Editing a minibinder against a DUF4783 domain-containing protein

The target is a DUF4783 domain-containing protein from Bacteroidota.

Target sequence: MKALMVISLLTSWLNGIDSSVVENISHALRSGDIAVLDDYYAPSVDVTILYYQGFLNKSAVSSKVEKFFSSHSIDRYEIIHEGKSKGSDSVYTIGTLFTNQGKYRVYMFITIRDGKDQIEEIKIEA

Starting binder: HLTPLEVRMREILLAVVDSVFHYFKKDGLNDAEVIEQAAELIKELAKKNGIELDELLSFMRKEVPYYKNRDILQKIVDRAQ

The predicted pose of the binder on its target:
Amino acid sequence: MKALMVISLLTSWLNGIDSSVVENISHALRSGDIAVLDDYYAPSVDVTILYYQGFLNKSAVSSKVEKFFSSHSIDRYEIIHEGKSKGSDSVYTIGTLFTNQGKYRVYMFITIRDGKDQIEEIKIEA
Amino acid sequence: HLTPLEVRMREILLAVVDSVFHYFKKDGLNDAEVIEQAAELIKELAKKNGIELDELLSFMRKEVPYYKNRDILQKIVDRAQ
Repeated sequence: MKALMVISLLTSWLNGIDSSVVENISHALRSGDIAVLDDYYAPSVDVTILYYQGFLNKSAVSSKVEKFFSSHSIDRYEIIHEGKSKGSDSVYTIGTLFTNQGKYRVYMFITIRDGKDQIEEIKIEA
Repeated sequence: HLTPLEVRMREILLAVVDSVFHYFKKDGLNDAEVIEQAAELIKELAKKNGIELDELLSFMRKEVPYYKNRDILQKIVDRAQ
């Protein structure tokens, strides 16, 4: 078990990724292992998932995202664009989630600071 | 009945639309700043995807009228030319 942990840390170090949040989130989306996202949700998240829109706390956004992924089999996730604000420790990502029910566009806004990386907005749209 | 290339160009247009939302809502840019930033993004995405810029812009001009924010999208496409 410790060998897997060592390999994971080494891979992150070799790729120069302190913004491992984006890598971890992308991996979670590709694999459907969305419980990983629970560690990254901000205390209040601006959520758009299909027909729902609202501000949700961590547990509520986790439930909404789990419901979406429970009804979809994920083929892959491809990032189209990753951008930053000038002079900002925030990023946004736009990707395409390929599923057995079609393609979905995923927008995420992520604040990255001193080891506290938080998803502040997520949009999943057809 | 889009070709695979046209599917990719639509994905790029939608990413530009989402970036425009981000520029206004999160970065607080004004219209001129958004137009400039989004036009540069179109050029970048054309290059990254190996798509001729004129071909991408021609596709976008045909699609933009169907978007609610078509007025600013038209200005963005014009600026990218």

Every structure and every effect on binding described here is a computed prediction, not a measurement.

Variant 1. Scoring L29D suggests much poorer binding to the target. The binder's Leu29 sits in a loop with no steady target contact, yet with aspartate there the binder cannot be placed reliably. Contacts do not explain this, though a charge replacing a hydrophobic side chain may disturb the binder's own fold. The starting sequence remains the working design.

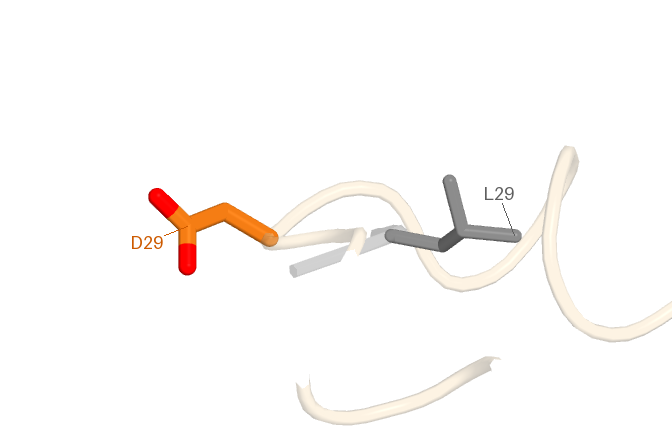
L29D laid onto the earlier pose, with the old side chain gray and the new one orange; target residues, blue in other close-ups, are too distant to draw. Each close-up shows one of several predicted models, with close polar atoms joined by dashes; some don't hold up in repeat predictions, and the text doesn't count them.

Variant 2. When D18W is applied, binding is expected to weaken sharply. Asp18, in the binder's first helix, rests against the target's Ile94 and Arg105 and forms a salt bridge with that arginine, although the like-charged Glu125 is nearby. Tryptophan leaves the pose uncertain. Losing the charge pair and adding a bulky ring probably cost more than any relief from repulsion, and the edit is dropped.

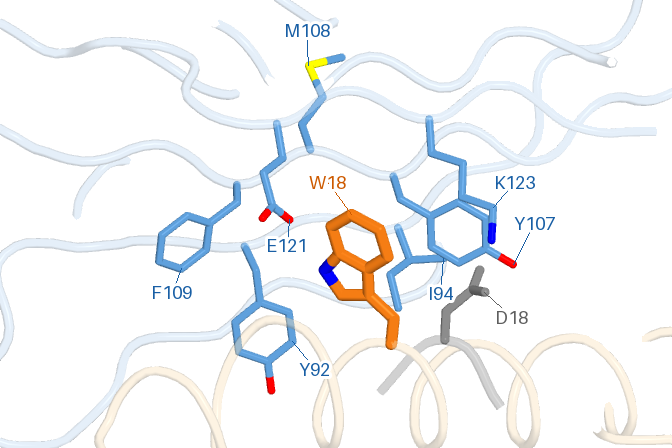
D18W among target residues including Tyr92, Ile94, Tyr107 and Phe109.

Variant 3. For L14D, the predicted outcome is essentially no change in affinity. Leu14 of the binder's first helix lies against the target's Arg105. Aspartate keeps that contact and adds a salt bridge, whose benefit may be offset by the cost of shedding water and by aspartate's lower helix propensity. The working design keeps leucine.

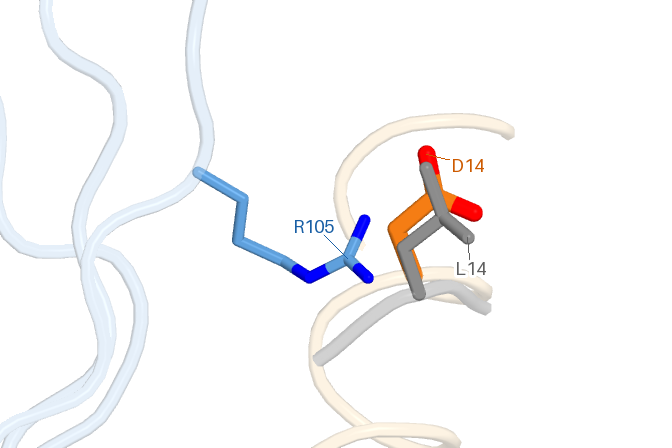
L14D beside the target's Arg105.

Variant 4. Modelling D27N suggests far poorer binding. Asp27, late in the binder's first helix, touches and hydrogen-bonds to the target's Ser85, whereas asparagine only grazes the target's Phe109. The binder shifts: its His22 and Tyr23 find new contacts, but its Ala15 leaves target Ile80 and its Phe21 leaves target Tyr107 and Glu121. Since the side chains are similar in size, the carboxylate seems to help set the helix's position. Asp27 stays.

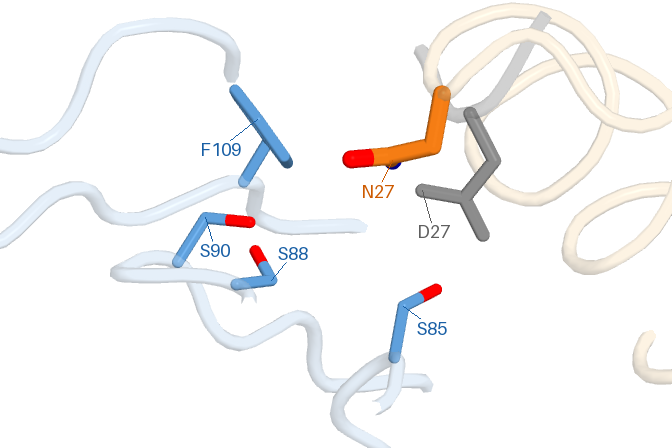
D27N with target residues Ser85, Ser88, Ser90 and Phe109.

Variant 5. With S19L, K25Q and L45F applied together, predicted binding weakens greatly. In the working design, Ser19 hydrogen-bonds to target Tyr92, Lys25 forms salt bridges with target Asp46 and Glu121, and Leu45, in the second helix, brushes target Ile80 and His81. The variant has no dependable pose. It removes a hydroxyl and a positive charge while adding bulk, but these effects cannot be separated, and none of the edits is kept.

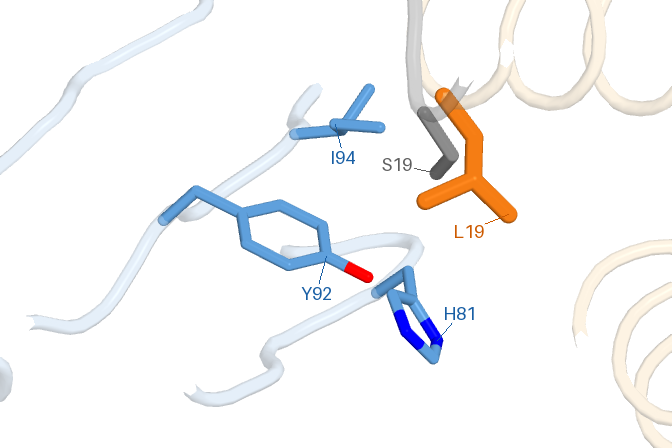
S19L with the target's His81, Tyr92 and Ile94.

Variant 6. The predicted result of L45I is a large loss of affinity. The binder's Leu45 lightly touches target Ile80 and His81, while isoleucine grazes only His81. Elsewhere, binder Phe21 loses its packing against target Glu121. These small changes hardly explain the drop; isoleucine branches next to the backbone and may fit the binder's helices less well. Leucine is retained.

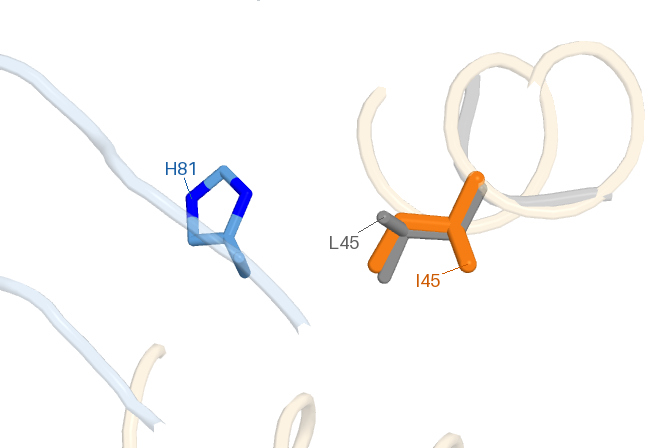
L45I near the target's His81, with the old binder laid onto the new pose.

Variant 7. Scoring R8L points to much poorer predicted binding. Arg8, early in the binder's first helix, forms a salt bridge with the target's Glu78. Leucine is shorter and uncharged, so it cannot make this pairing, and no convincing complex emerges. The charge pair may help hold this end of the helix in the working design, which keeps Arg8.

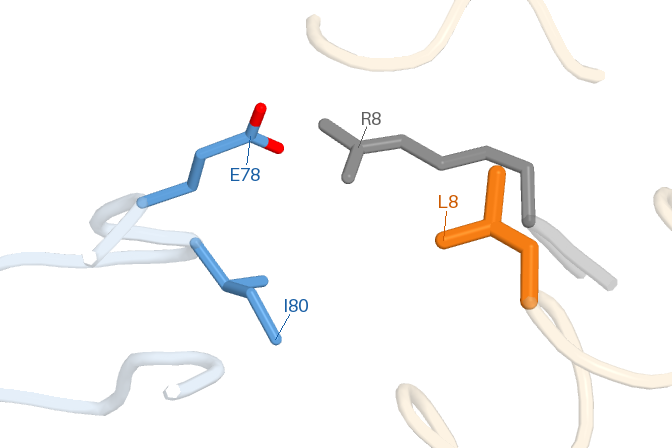
R8L with the target's Glu78 and Ile80.

Variant 8. Once L41K is made, the modelled hold on the target weakens markedly. Leu41 reaches from the binder's second helix to the target's His81, and with lysine the binder's placement becomes uncertain. A compact nonpolar side chain plausibly suits the histidine ring better than a flexible, charged one. The edit is set aside.

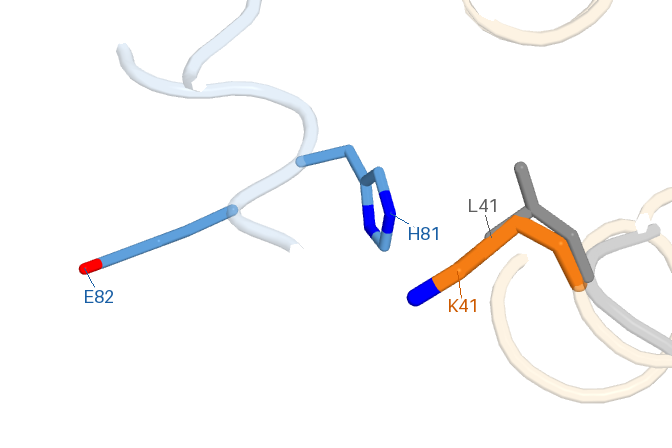
L41K laid onto the earlier pose, beside the target's His81 and Glu82.

Variant 9. For L5R, the prediction is a gain of affinity. Position 5 lies near the start of the binder's first helix, and neither leucine nor arginine makes a lasting target contact there, so the contacts offer no explanation. Arginine may simply suit a position facing water. L5R is carried into the working design.

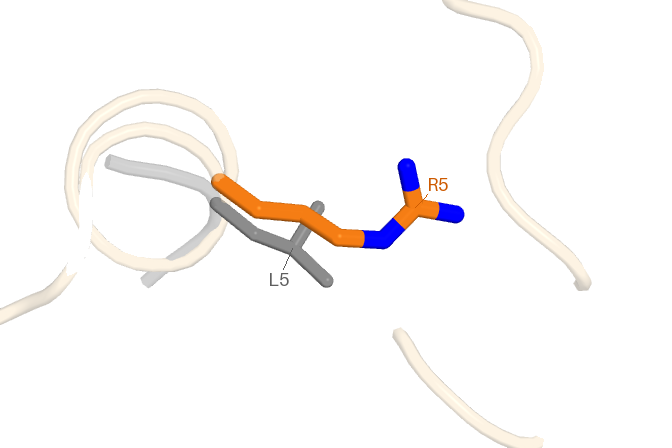
L5R, with no target residue near enough to draw.

Variant 10. Scoring D18W, now alongside Arg5, suggests far poorer binding. The binder's Asp18 still touches target Ile94 and pairs with target Arg105, and tryptophan again yields no trustworthy pose. The same result in both backgrounds supports the inference that a small acid fits here and a large aromatic ring does not. Asp18 stays.

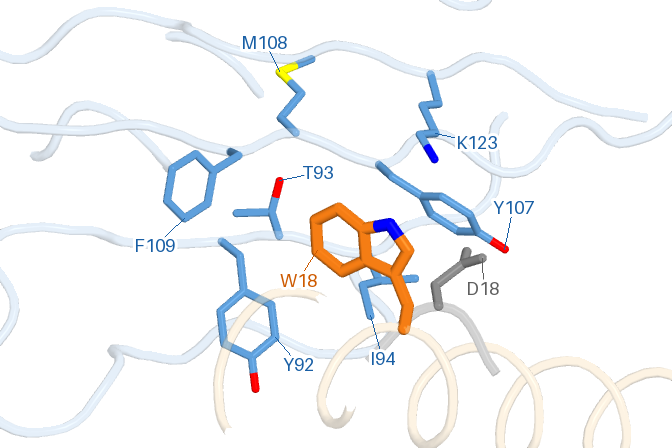
D18W among target residues including Tyr92, Ile94, Tyr107 and Lys123.

Variant 11. When L41Y is applied, binding is expected to weaken greatly. The packing of binder Leu41 against target His81 gives way to an uncertain pose. Tyrosine can stack with histidine in principle, but its rigid ring may not fit this space. Together with the lysine result, this suggests that leucine's shape and nonpolar character both matter, and it remains in place.

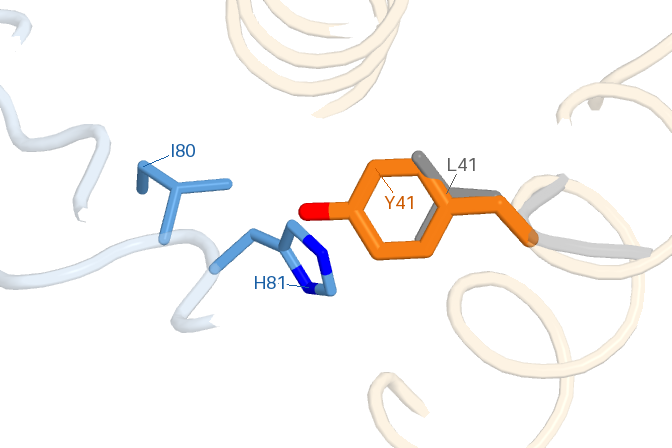
L41Y laid onto the earlier pose, with the target's Ile80 and His81.

Variant 12. Combining R8V, K26Q and L41K gives a large predicted loss of affinity. In the binder, Val8 loses the salt bridge to target Glu78, and Gln26 still touches target Phe109 but trades lysine's salt bridge with target Glu121 for a hydrogen bond. Binder Lys41 touches and hydrogen-bonds to target His81. Elsewhere, binder Asp18 gains a salt bridge to target Lys123, while binder Ala15 leaves target Ile80 and Ile94. The new polar contacts apparently fail to cover the losses, though the blame cannot be divided. All three edits are dropped.

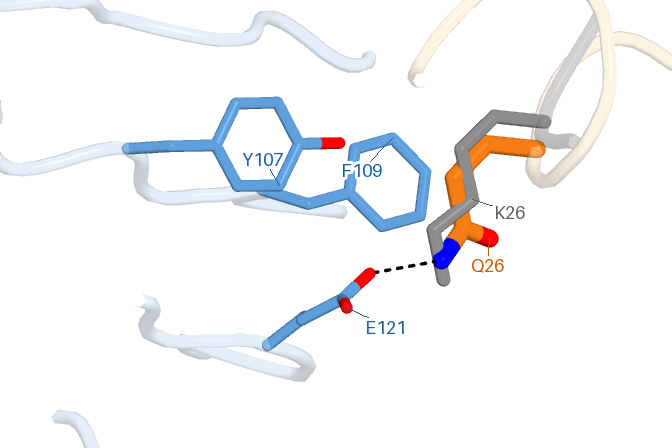
K26Q with the target's Tyr107, Phe109 and Glu121.

Variant 13. Modelling E11R suggests much poorer binding. Glu11 of the binder's first helix forms a salt bridge with the target's Lys103, and with arginine the binder finds no reliable position. Reversing the charge probably turns attraction into repulsion, especially with the target's Arg105 also close by. The working design keeps Glu11.

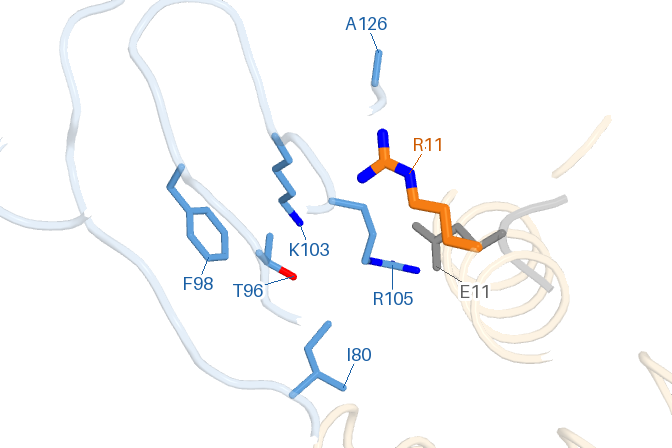
E11R with target residues including Thr96, Phe98, Lys103 and Arg105.

Variant 14. With A15L, F21Q and H22L in place, computed binding weakens steeply. All lie in the binder's first helix: Ala15 sits against target Ile80 and Ile94, and Phe21 against target Tyr107, Glu121 and Lys123. Binder His22 nestles among target Tyr92, Tyr107 and Phe109, hydrogen-bonding to Ser85 and Tyr107. The variant's pose is too uncertain to show new contacts. Crowding at position 15 and loss of histidine's polar ring are possible causes, but neither is isolated. Nothing is carried forward.

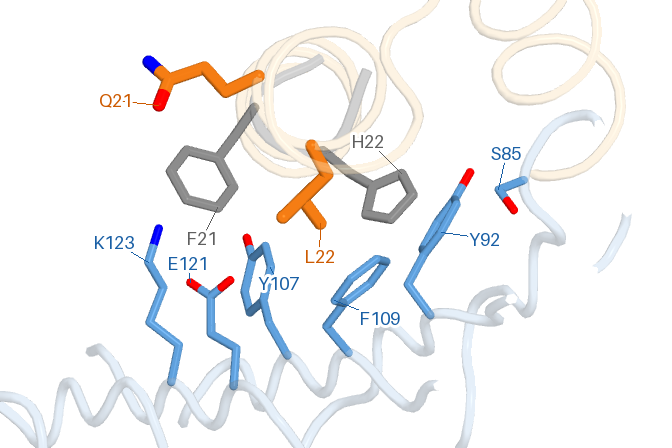
H22L and F21Q with target residues including Ser85, Tyr92, Tyr107 and Phe109.

Variant 15. For F21A, K26Y and A32P together, the predicted outcome is a large gain of affinity. Binder Ala21 gives up phenylalanine's contacts with target Tyr107, Glu121 and Lys123. Binder Tyr26 loses lysine's salt bridge, but lies against target Phe109 and Glu121 and hydrogen-bonds to the latter. Pro32, in the binder's second helix, has no steady target contact, like the alanine before it. Meanwhile, binder Asp18 gains packing with target Tyr107 and a salt bridge to target Lys123, and binder Tyr23 meets target Tyr92. Moving aromatic bulk along the helix may let it settle better, although no single edit can take the credit. All three join the working design.

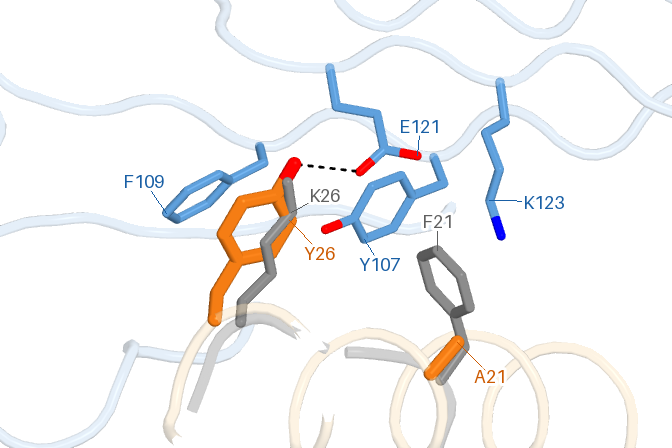
K26Y and F21A with the target's Tyr107, Phe109, Glu121 and Lys123.

Variant 16. Scoring L45A predicts far poorer binding. The binder's Leu45 only skims target Ile80 and His81, yet trimming it to alanine leaves no credible pose. Such light contacts do not account for the loss. Since isoleucine also fares badly, leucine's particular shape may support the binder's own packing, and it stays.

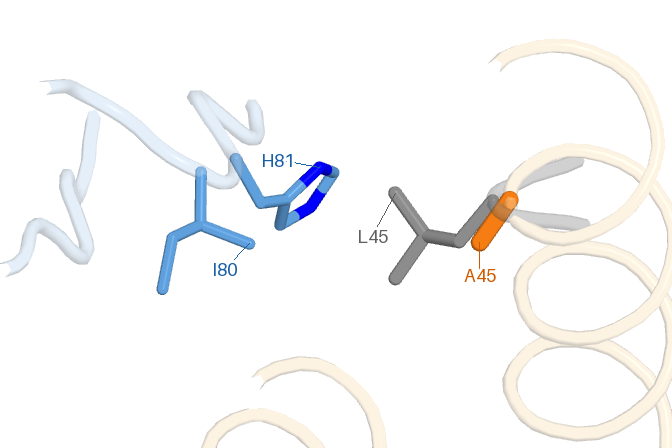
L45A laid onto the earlier pose, near the target's Ile80 and His81.

Variant 17. When I42L is introduced, binding is predicted to weaken sharply. Ile42, in the binder's second helix, has no persistent target contact, and the leucine variant cannot be positioned with confidence. The interface gives no reason for this; perhaps the altered branching disturbs how the binder's helices fit together. The edit is discarded.

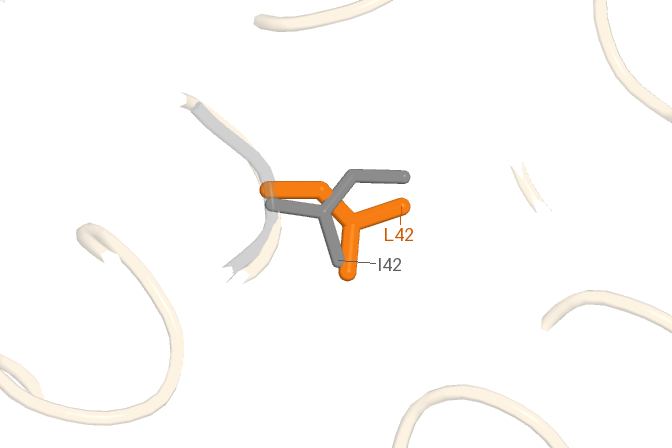
I42L laid onto the earlier pose, with no target residue within drawing range.

Variant 18. The computed result of H22I, K25R and D27E is a large loss of affinity. Binder Ile22 still touches target Tyr92 and Tyr107, but lacks histidine's hydrogen bonds and its contact with target Phe109. Binder Arg25 preserves the salt bridges to target Asp46 and Glu121. Binder Glu27 keeps a hydrogen bond to the backbone of target Lys86 but loses the one to Ser85. Despite some new contacts elsewhere, binder Glu11 and Asp18 lose their salt bridges to target Lys103 and Lys123, respectively. A thinner polar network is a plausible joint cause, and the working design is unchanged.

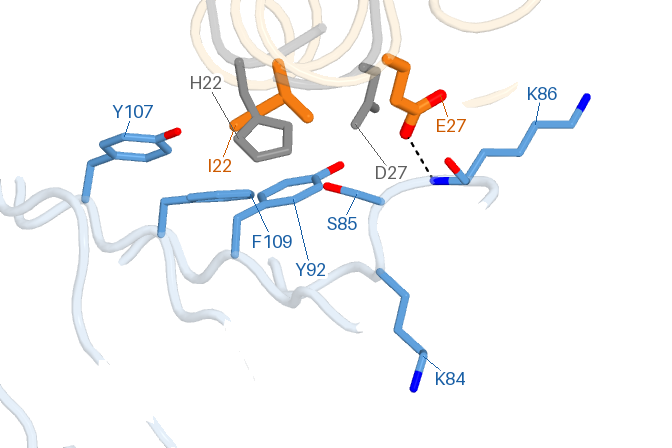
H22I and D27E with target residues including Ser85, Lys86, Tyr92 and Tyr107.

Variant 19. Modelling S19T suggests much poorer binding. The binder's Ser19 fits against target Tyr92 and hydrogen-bonds to it. Threonine also carries a hydroxyl, yet merely brushes target His81, Tyr92 and Ile94, and binder Tyr23 loses its own contact with Tyr92. The added methyl group probably prevents the close approach that serine allows. Ser19 is kept.

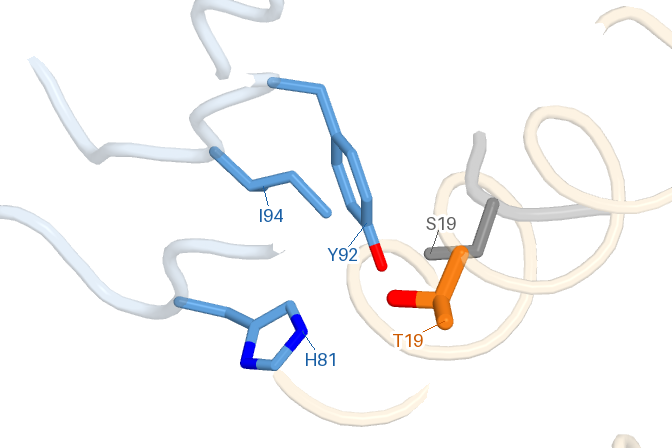
S19T with the target's His81, Tyr92 and Ile94.

The best design overall carries L5R, F21A, K26Y and A32P. Its interface is modelled with confidence, and it is predicted to bind far better than the starting design.

Final binder: HLTPREVRMREILLAVVDSVAHYFKYDGLNDPEVIEQAAELIKELAKKNGIELDELLSFMRKEVPYYKNRDILQKIVDRAQ

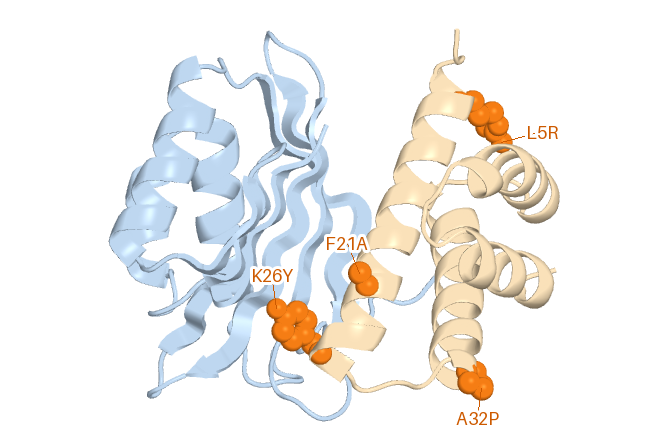
The whole final complex, with the target pale blue, the binder pale orange and side chains that differ from the start as orange spheres.

The predictions favor a binder that lays its first helix across the target's strands and matches their charges. That means acids at binder positions 11 and 18, facing target Lys103, Arg105 and Lys123, and a base at 25, facing target Asp46 and Glu121. Between them, small binder residues fit closely: Ala15 against target Ile80 and Ile94, and Ser19 against target Tyr92. The binder's His22, Tyr23 and Tyr26 bring polar rings to the target's aromatic patch of Tyr92, Tyr107 and Phe109, while binder Asp27 holds the target loop at Ser85 and Lys86. The preferences at 15, 22, 25 and 26, like alanine at 21, rest on combined edits, and Tyr23 is never varied. Position 14 accepts leucine or aspartate.

The predictions also favor keeping the binder's Leu41 against target His81, and leaving its Leu29, Ile42 and Leu45 alone despite their scant target contact. Binder Arg8 is best kept too, although its salt bridge is not among the final contacts. They argue against reversing the charge at 11, adding bulk at 18 or 19, and assuming that a conservative edit such as D27N or I42L is harmless.